# Mutating a minibinder against a Motilimonas DUF5062 protein

The target was a DUF5062 family protein from Motilimonas, possibly a single domain of it.

Target sequence: MKKVKNEAQLLKKALEIGLKYAAQRGYGQLEKYVTQKDKVEVVYRLLVQDKQITPLPADKEDSQQLKHKLIIWISKMLPADHELLK

Starting minibinder: PSLKSIASMSKRDRFRAVKRIMRRRLGGGPYVPTFSELISLLEEEVGEPVSSLSESDKHLVMSALARMMIKALGNPNFIASEEDGYSEDDDQ

Here is the predicted structure of the unmutated complex.
Amino acid sequence: MKKVKNEAQLLKKALEIGLKYAAQRGYGQLEKYVTQKDKVEVVYRLLVQDKQITPLPADKEDSQQLKHKLIIWISKMLPADHELLK
Amino acid sequence: PSLKSIASMSKRDRFRAVKRIMRRRLGGGPYVPTFSELISLLEEEVGEPVSSLSESDKHLVMSALARMMIKALGNPNFIASEEDGYSEDDDQ
Repeated sequence: MKKVKNEAQLLKKALEIGLKYAAQRGYGQLEKYVTQKDKVEVVYRLLVQDKQITPLPADKEDSQQLKHKLIIWISKMLPADHELLK
Repeated sequence: PSLKSIASMSKRDRFRAVKRIMRRRLGGGPYVPTFSELISLLEEEVGEPVSSLSESDKHLVMSALARMMIKALGNPNFIASEEDGYSEDDDQ
């Protein structure tokens, strides 16, 4: 696996952008009512549903792997010169 | 049932009550509702808006709806099933 700098900050950004995406899809402002684990799952499921990321195999869908998929996703979405990617 | 009575239930009973409402209103097929849709269906069922609740009661009701949606996202048959989808949340 490629090393990813600032993983915690990248995950935070992924959830920020991902939850805005969820709100546009009619999932509202659910962030007030769910855990971080739930937020990771919602964003993951929506990105897979919309074919923005490929799904993990069912036997690999643990919390850490889900977080890693979101981190990779946001790393590709951010501009290459973004401070979190340096 | 009223929104206050749903909010006053235990976490498990509140989730079961909401699931029963959604199963009846959404029918028996696989379906993944949006969070907004679940809110609207609940308000329609009880005849009052969630904004009528105190912030703490609203949080309890909205958390049950959010968890329902998350379960359905992971399994489109969840709402239609008669099983409650078993929760390991014994630590309350």

Every structure and binding outcome described here was computed rather than measured.

## Design 1: A66Q + I70T

In binder helix 4, Ala66 grazed target Val34, and Ile70 packed against target Asp38, Glu41 and Val42. When both mutations were introduced, predicted binding weakened and no reliable pose emerged. Polar side chains may have suited this partly hydrophobic patch poorly, though neither mutation could be blamed alone.

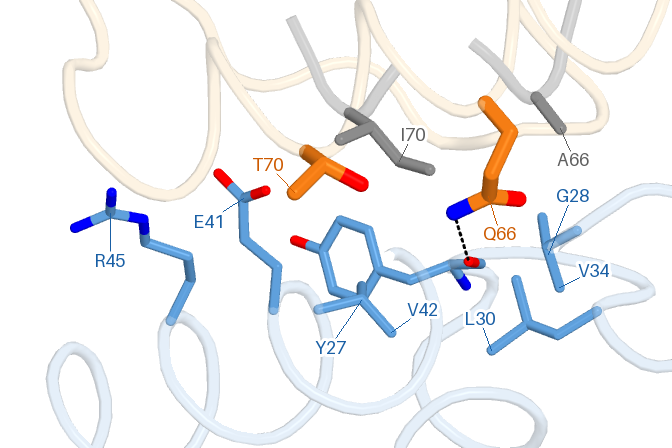
A66Q + I70T near target Val34, Glu41 and Val42, with old side chains gray, new ones orange and target residues blue. Throughout, dashed lines are the polar contacts of just the one model drawn; the text goes by what most predictions agree on, which may be fewer bonds.

## Design 2: G74A + D91L

Binder Gly74, in helix 4, only brushed target Arg45, while loop residue Asp91 had no lasting contact. The pair probably left the binder holding tighter, by the prediction, and this became the current lead. Ala74 packed against Arg45, and Leu91 stayed off the interface. The added methyl group, which also favors a helix, was a plausible but unisolated cause.

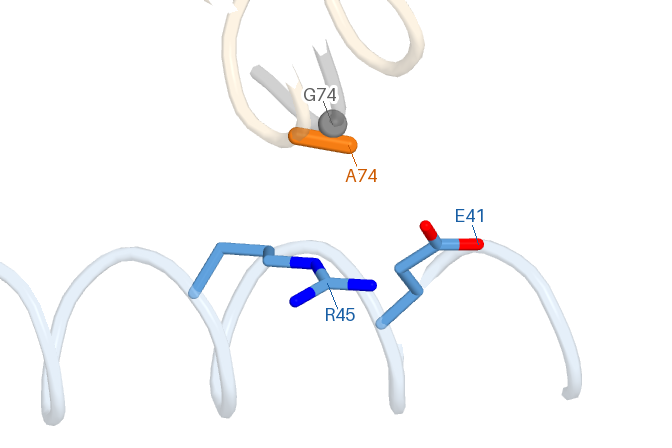
G74A beside target Glu41 and Arg45.

## Design 3: P33L + M62I

Binder loop residue Pro33 grazed target Tyr27, and Met62 in helix 4 lay against target Tyr33. The model suggested that these mutations hindered recognition. Both replacements kept those contacts. Binder Arg67 gained packing with target Asp38, but binder Leu73 lost target Val42, hinting at an unfavorable shift of the helix.

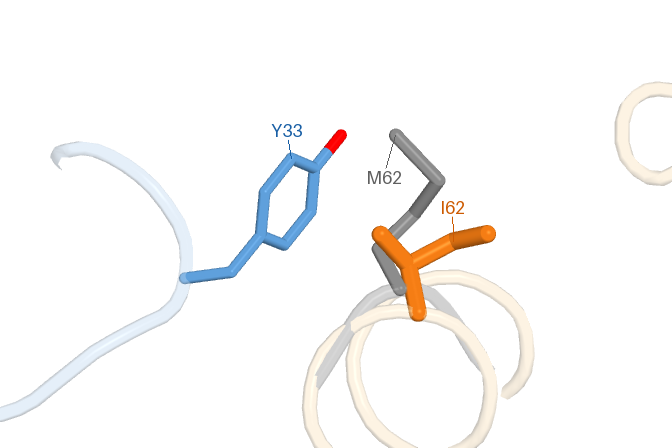
M62I beside target Tyr33.

## Design 4: L38A + I79F

Neither binder Leu38 (helix 3) nor Ile79 (helix 5) touched the target consistently. With both mutations in the current lead, predicted binding improved, and they were carried forward. The new residues also stayed off the interface, and binder Met69 lost target Leu30, so the contacts did not explain the gain.

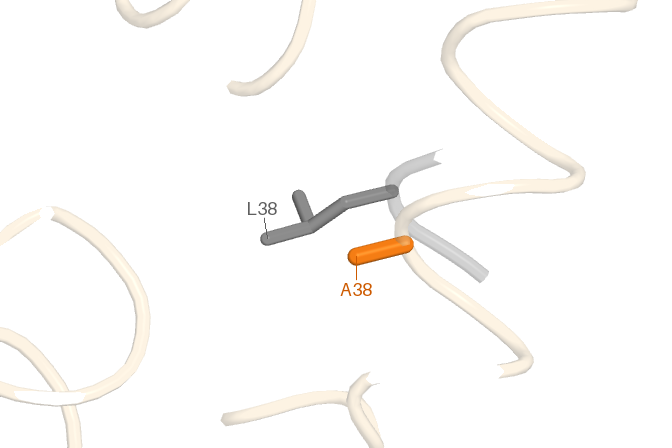
L38A, with no target residue close enough to draw.

## Design 5: M62F

Binder Met62 packed against target Tyr33. M62F was expected to loosen binding. Phe62 still met Tyr33, but binder Ser36 lost a hydrogen bond to the backbone of target Gly26. A rigid ring may have fitted less easily than flexible methionine.

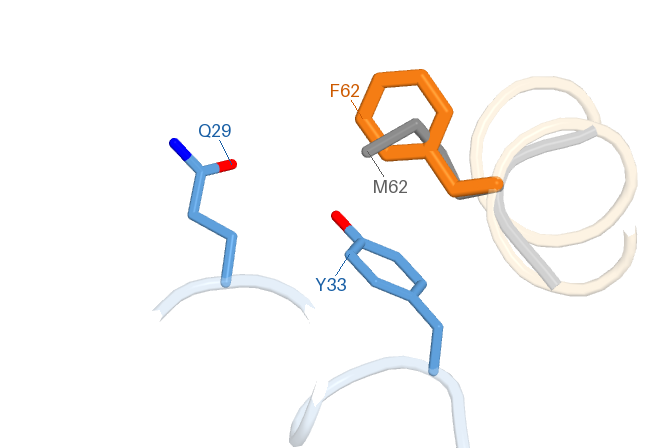
M62F near target Gln29 and Tyr33.

## Design 6: I70W

Binder Ile70 sat among target Val34, Asp38, Glu41 and Val42. The model suggested that I70W severely hindered recognition, and it found no dependable pose. The indole was probably too large for the space against the target helix.

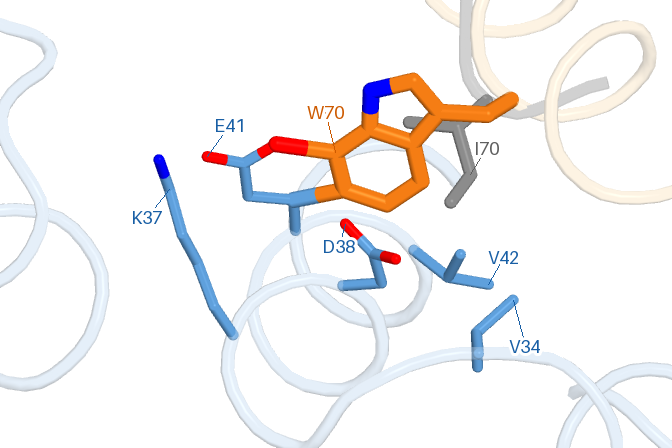
I70W among target Val34, Asp38, Glu41 and Val42.

## Design 7: F35A + K58I

Binder Phe35, in helix 3, made a backbone hydrogen bond with target Gly26 and packed against target Tyr27, Gln29, Leu30 and Tyr33. Binder Lys58, in helix 4, skimmed that same Tyr33. When both were mutated, computed binding weakened.

Ala35 kept the backbone bond but no longer reached Gln29 or Tyr33, and binder Ser36 lost its hydrogen bonds to Gly26. New packing, including Ile58 against Tyr33, apparently could not replace the ring.

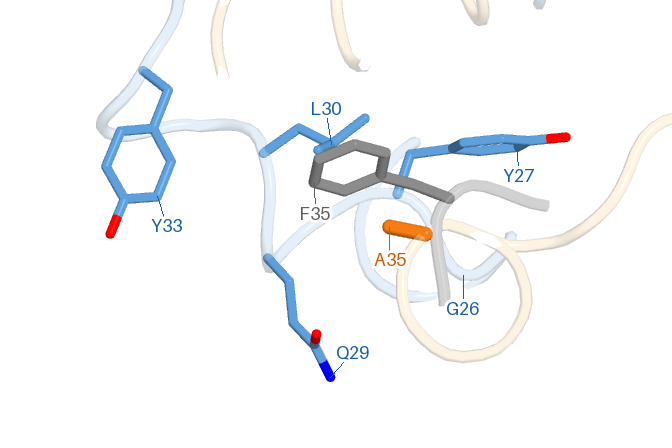
F35A near target Gly26, Tyr27, Gln29, Leu30 and Tyr33.

## Design 8: T34P + L73G

Binder loop residue Thr34 rested on target Gly26 and Tyr27, and Leu73 in helix 4 packed against target Tyr27 and Arg45. The pair was predicted to bind less tightly. Pro34 kept its contacts, but Gly73 only grazed Arg45, and binder Pro33 lost a backbone hydrogen bond to Tyr27. Removing leucine's hydrophobic bulk was a likely cost, though proline may also have disturbed the loop.

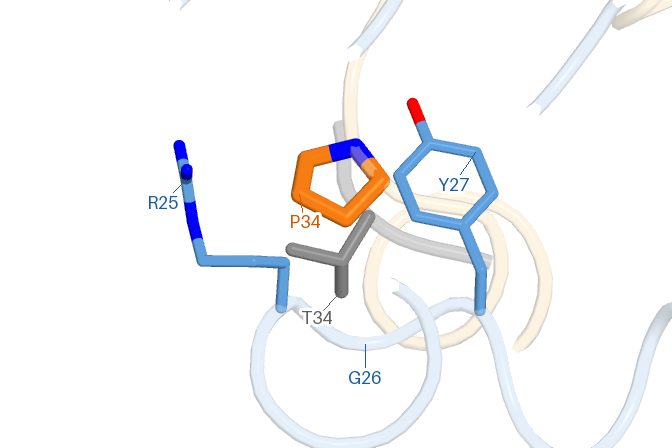
T34P beside target Arg25, Gly26 and Tyr27.

## Design 9: R67E + M69F + L73I + A74M

Along binder helix 4, Arg67 formed a salt bridge with target Asp38, Met69 and Leu73 touched target Tyr27, and Leu73 and Ala74 touched target Arg45. The model suggested that the combination greatly impaired recognition, leaving no trustworthy pose. Charge repulsion at Asp38 and poorly fitting hydrophobic side chains could both have contributed.

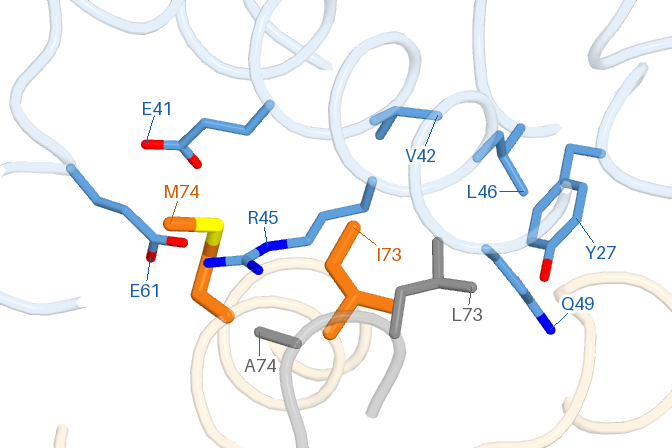
L73I + A74M near target Tyr27, Val42, Arg45 and Leu46.

## Design 10: L73D + A74D

Binder Leu73 and Ala74 both leaned on target Arg45, and Leu73 also on target Tyr27. When both became aspartate, predicted binding fell sharply and no reliable pose remained. Despite the arginine's positive charge, this site seemed to need nonpolar packing. Aspartate is also costly to bury and poor in helices.

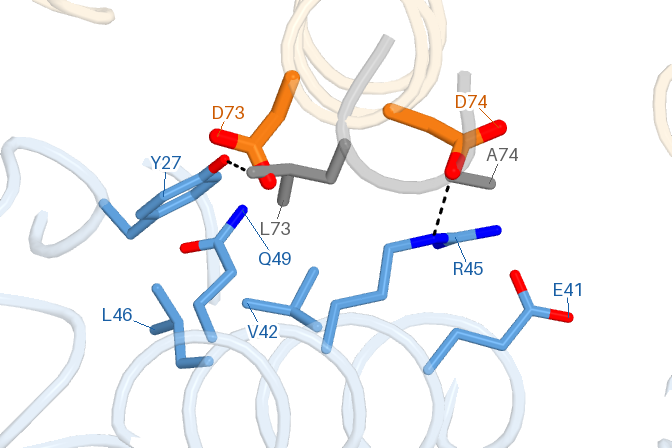
L73D + A74D near target Tyr27, Glu41 and Arg45.

## Design 11: F35Q + I70L

Binder Phe35 covered target Tyr27, Gln29, Leu30 and Tyr33, while Ile70 contacted target Val34, Asp38, Glu41 and Val42. These mutations were expected to leave binding far looser, and the complex could not be modelled with confidence. Losing the ring and reshaping position 70 may have disturbed both patches at once.

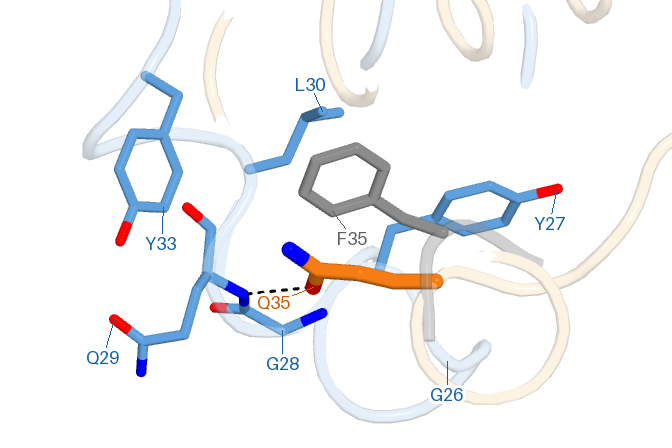
F35Q near target Tyr27, Leu30 and Tyr33.

## Design 12: F35Y

Binder Phe35 hydrogen-bonded through its backbone to target Gly26 and packed against target Tyr27, Gln29, Leu30 and Tyr33. The model suggested that F35Y enhanced recognition, making it the current lead. Tyr35 kept these contacts except Tyr33, and binder Met69 lost Tyr27. An aromatic ring evidently still fitted, but no new contact explained the gain.

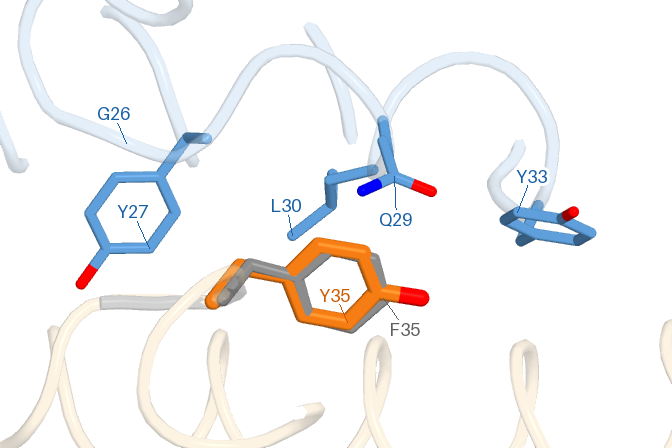
F35Y near target Gly26, Tyr27, Gln29, Leu30 and Tyr33.

## Design 13: V46I + M68F

Binder Val46 (helix 3) and Met68 (helix 4) had no persistent target contacts. When both were mutated in the current lead, predicted binding weakened. Neither replacement engaged the target, and binder Ser36 stopped packing against target Gly26. Any effect was presumably indirect.

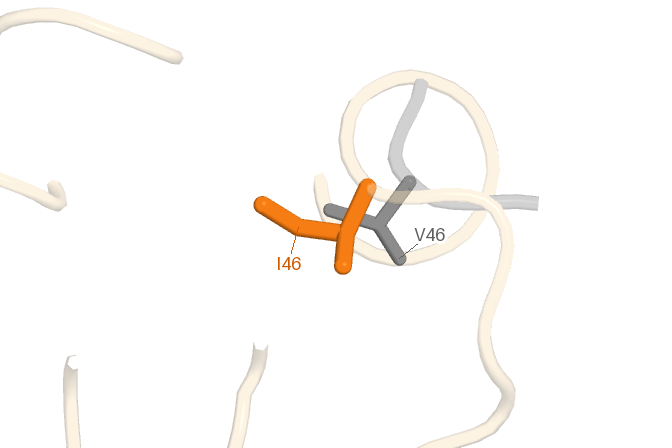
V46I, with no target residue near enough to draw.

## Design 14: L73V

Binder Leu73 packed against target Tyr27 and Arg45. L73V probably left the binder holding far less tightly, according to the prediction. Val73 kept both contacts and added target Leu46 and a backbone hydrogen bond to target Gln49. However, binder Thr34 lost Tyr27, and binder Ser36 lost packing with target Gly26. The shorter, beta-branched side chain may have reseated the helix at the expense of those contacts.

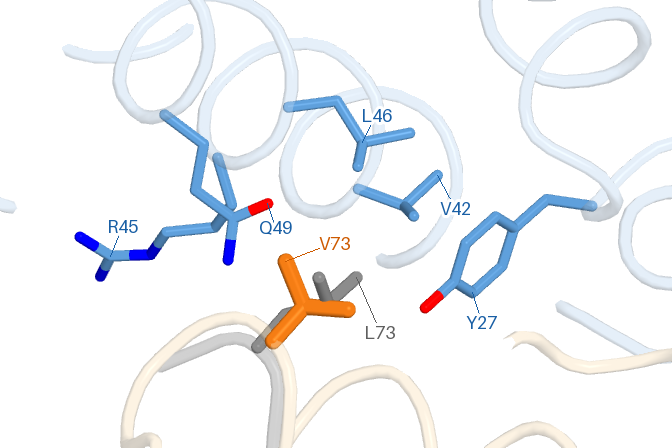
L73V among target Tyr27, Val42, Arg45, Leu46 and Gln49.

## Design 15: A17E + Y35F + M68F + M69A

Binder Ala17 (helix 2) and Met68 lay off the interface. Tyr35 packed against target Tyr27, Gln29 and Leu30, and Met69 grazed Tyr27 and Leu30. The model suggested that the set enhanced recognition, and it became the current lead.

Phe35 regained target Tyr33 in place of Gln29, Ala69 only brushed Tyr27, and Glu17 and Phe68 made no steady contact. Binder Ile70 gained target Leu30 and Val34 while losing Glu41, and binder Leu73 gained target Leu46. Hydrogen bonds from binder Pro33 and Ser63 disappeared. Trimming residue 69 may have let helix 4 settle onto the hydrophobic surface, but no mutation could be credited alone.

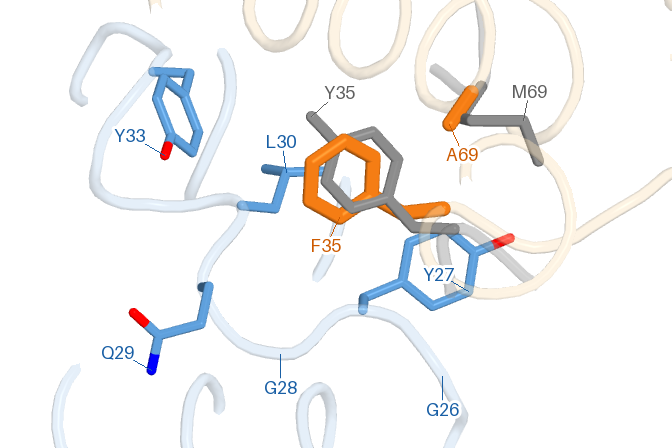
Y35F + M69A near target Tyr27, Leu30 and Tyr33.

## Design 16: H59D + R67E

In binder helix 4, His59 lay against target Tyr33, and Arg67 paired with target Asp38. When both became acidic, computed binding weakened. Asp59 scarcely reached Tyr33, Glu67 put a like charge beside Asp38, and binder Ile70 slipped from target Val34 and Val42 toward Glu41. Repulsion and lost packing probably outweighed the restored hydrogen bond from binder Ser63.

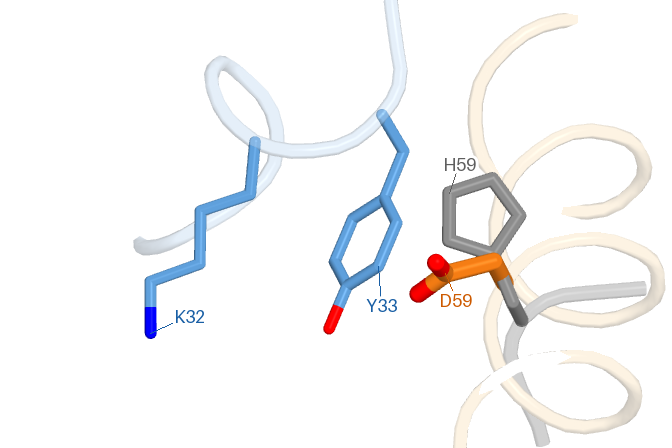
H59D beside target Lys32 and Tyr33.

## Design 17: S63M + A66K + A69E + I70L

Binder Ser63 and Ala69 grazed target Tyr33 and Tyr27, respectively. Binder Ala66 packed against target Leu30, and Ile70 against target Leu30, Val34, Asp38 and Val42. The combination was predicted to bind much less tightly.

The binder adopted a different pose, with Leu70 against target Tyr21, Leu47, Gln52 and Trp73. Lys66 paired with target Asp50 but approached the like charge of target Arg25. Charges on the helix's nonpolar face may have made the original site unfavorable.

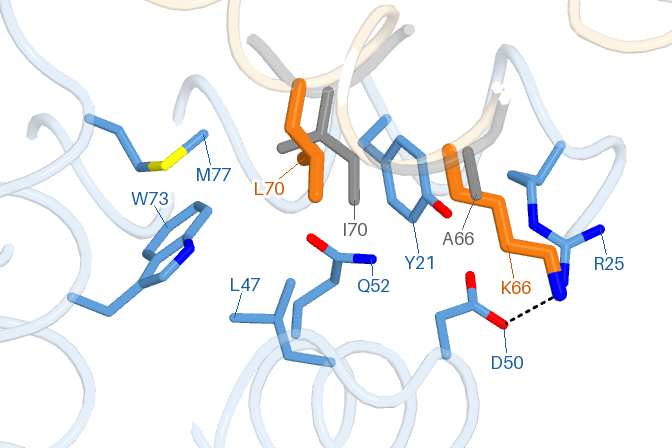
A66K + I70L near target Tyr21, Arg25, Asp50 and Trp73, with the old binder laid onto the new pose.

## Design 18: M62K + L73S

Binder Met62 rested on target Tyr33, and Leu73 on target Tyr27, Val42, Arg45 and Leu46. The model suggested that these mutations strongly hindered recognition. The pose changed, leaving Lys62 without a steady partner and Ser73 skimming target Ile17 and Lys20. Making both hydrophobic contacts polar probably unseated helix 4.

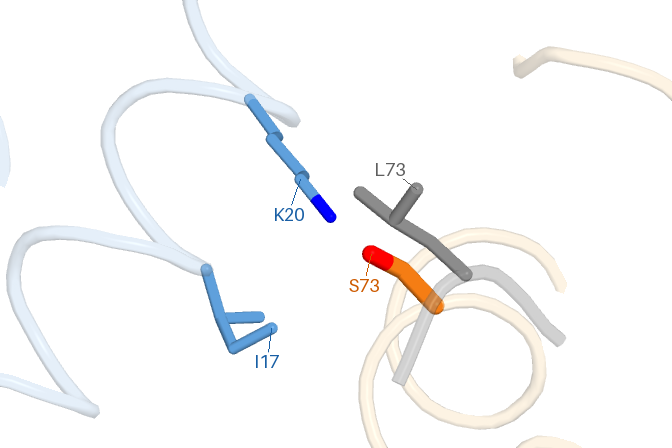
L73S near target Ile17 and Lys20, with the old binder laid onto the new pose.

## Design 19: A69V

Binder Ala69 made only glancing contact with target Tyr27. When A69V was introduced into the current lead, predicted binding weakened. Val69 packed against Tyr27, and binder Phe35 gained target Gln29, so lost contacts were not the explanation. Valine's branching may have suited the helix less well.

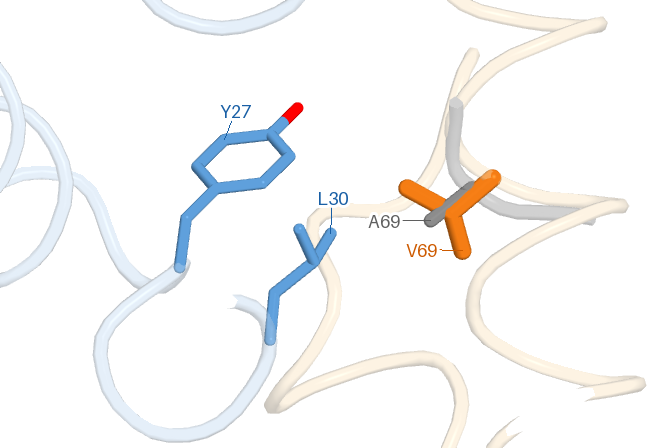
A69V beside target Tyr27 and Leu30.

## The overall best design

Design 15 was the best, with a confidently modelled interface and far better predicted binding than the start. It carried A17E + L38A + M68F + M69A + G74A + I79F + D91L, with position 35 back at phenylalanine.

Final sequence: PSLKSIASMSKRDRFREVKRIMRRRLGGGPYVPTFSEAISLLEEEVGEPVSSLSESDKHLVMSALARFAIKALANPNFFASEEDGYSEDDLQ

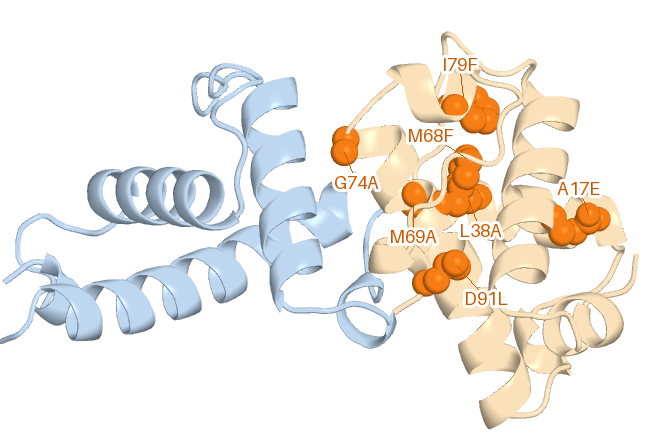
The whole final complex, with the target pale blue, the binder pale orange and side chains that differ from the start as orange spheres.

## What this target wants from a binder

The predictions favored an aromatic residue, phenylalanine or tyrosine, at binder position 35, lying over target Tyr27 and Leu30. Binder residues 34 to 36 held the target's Gly26 loop through packing and backbone hydrogen bonds.

On helix 4, they favored Ile70 against target Leu30, Val34 and Val42, and Leu73 against target Tyr27, Val42, Arg45 and Leu46. Shape mattered as well as hydrophobicity, since tryptophan at 70 and valine at 73 were each very costly alone. Alanines at 66, 69 and 74 completed this face, with His59 and Met62 against target Tyr33 and Arg67 opposite target Asp38.

The predictions disfavored polar or charged residues on that nonpolar face, an acid facing Asp38, and removal of the ring at 35, although these were tested only in combinations. Phenylalanine at 62 and valine at 69 each fared worse alone, and extra contacts did not by themselves mean better predicted binding.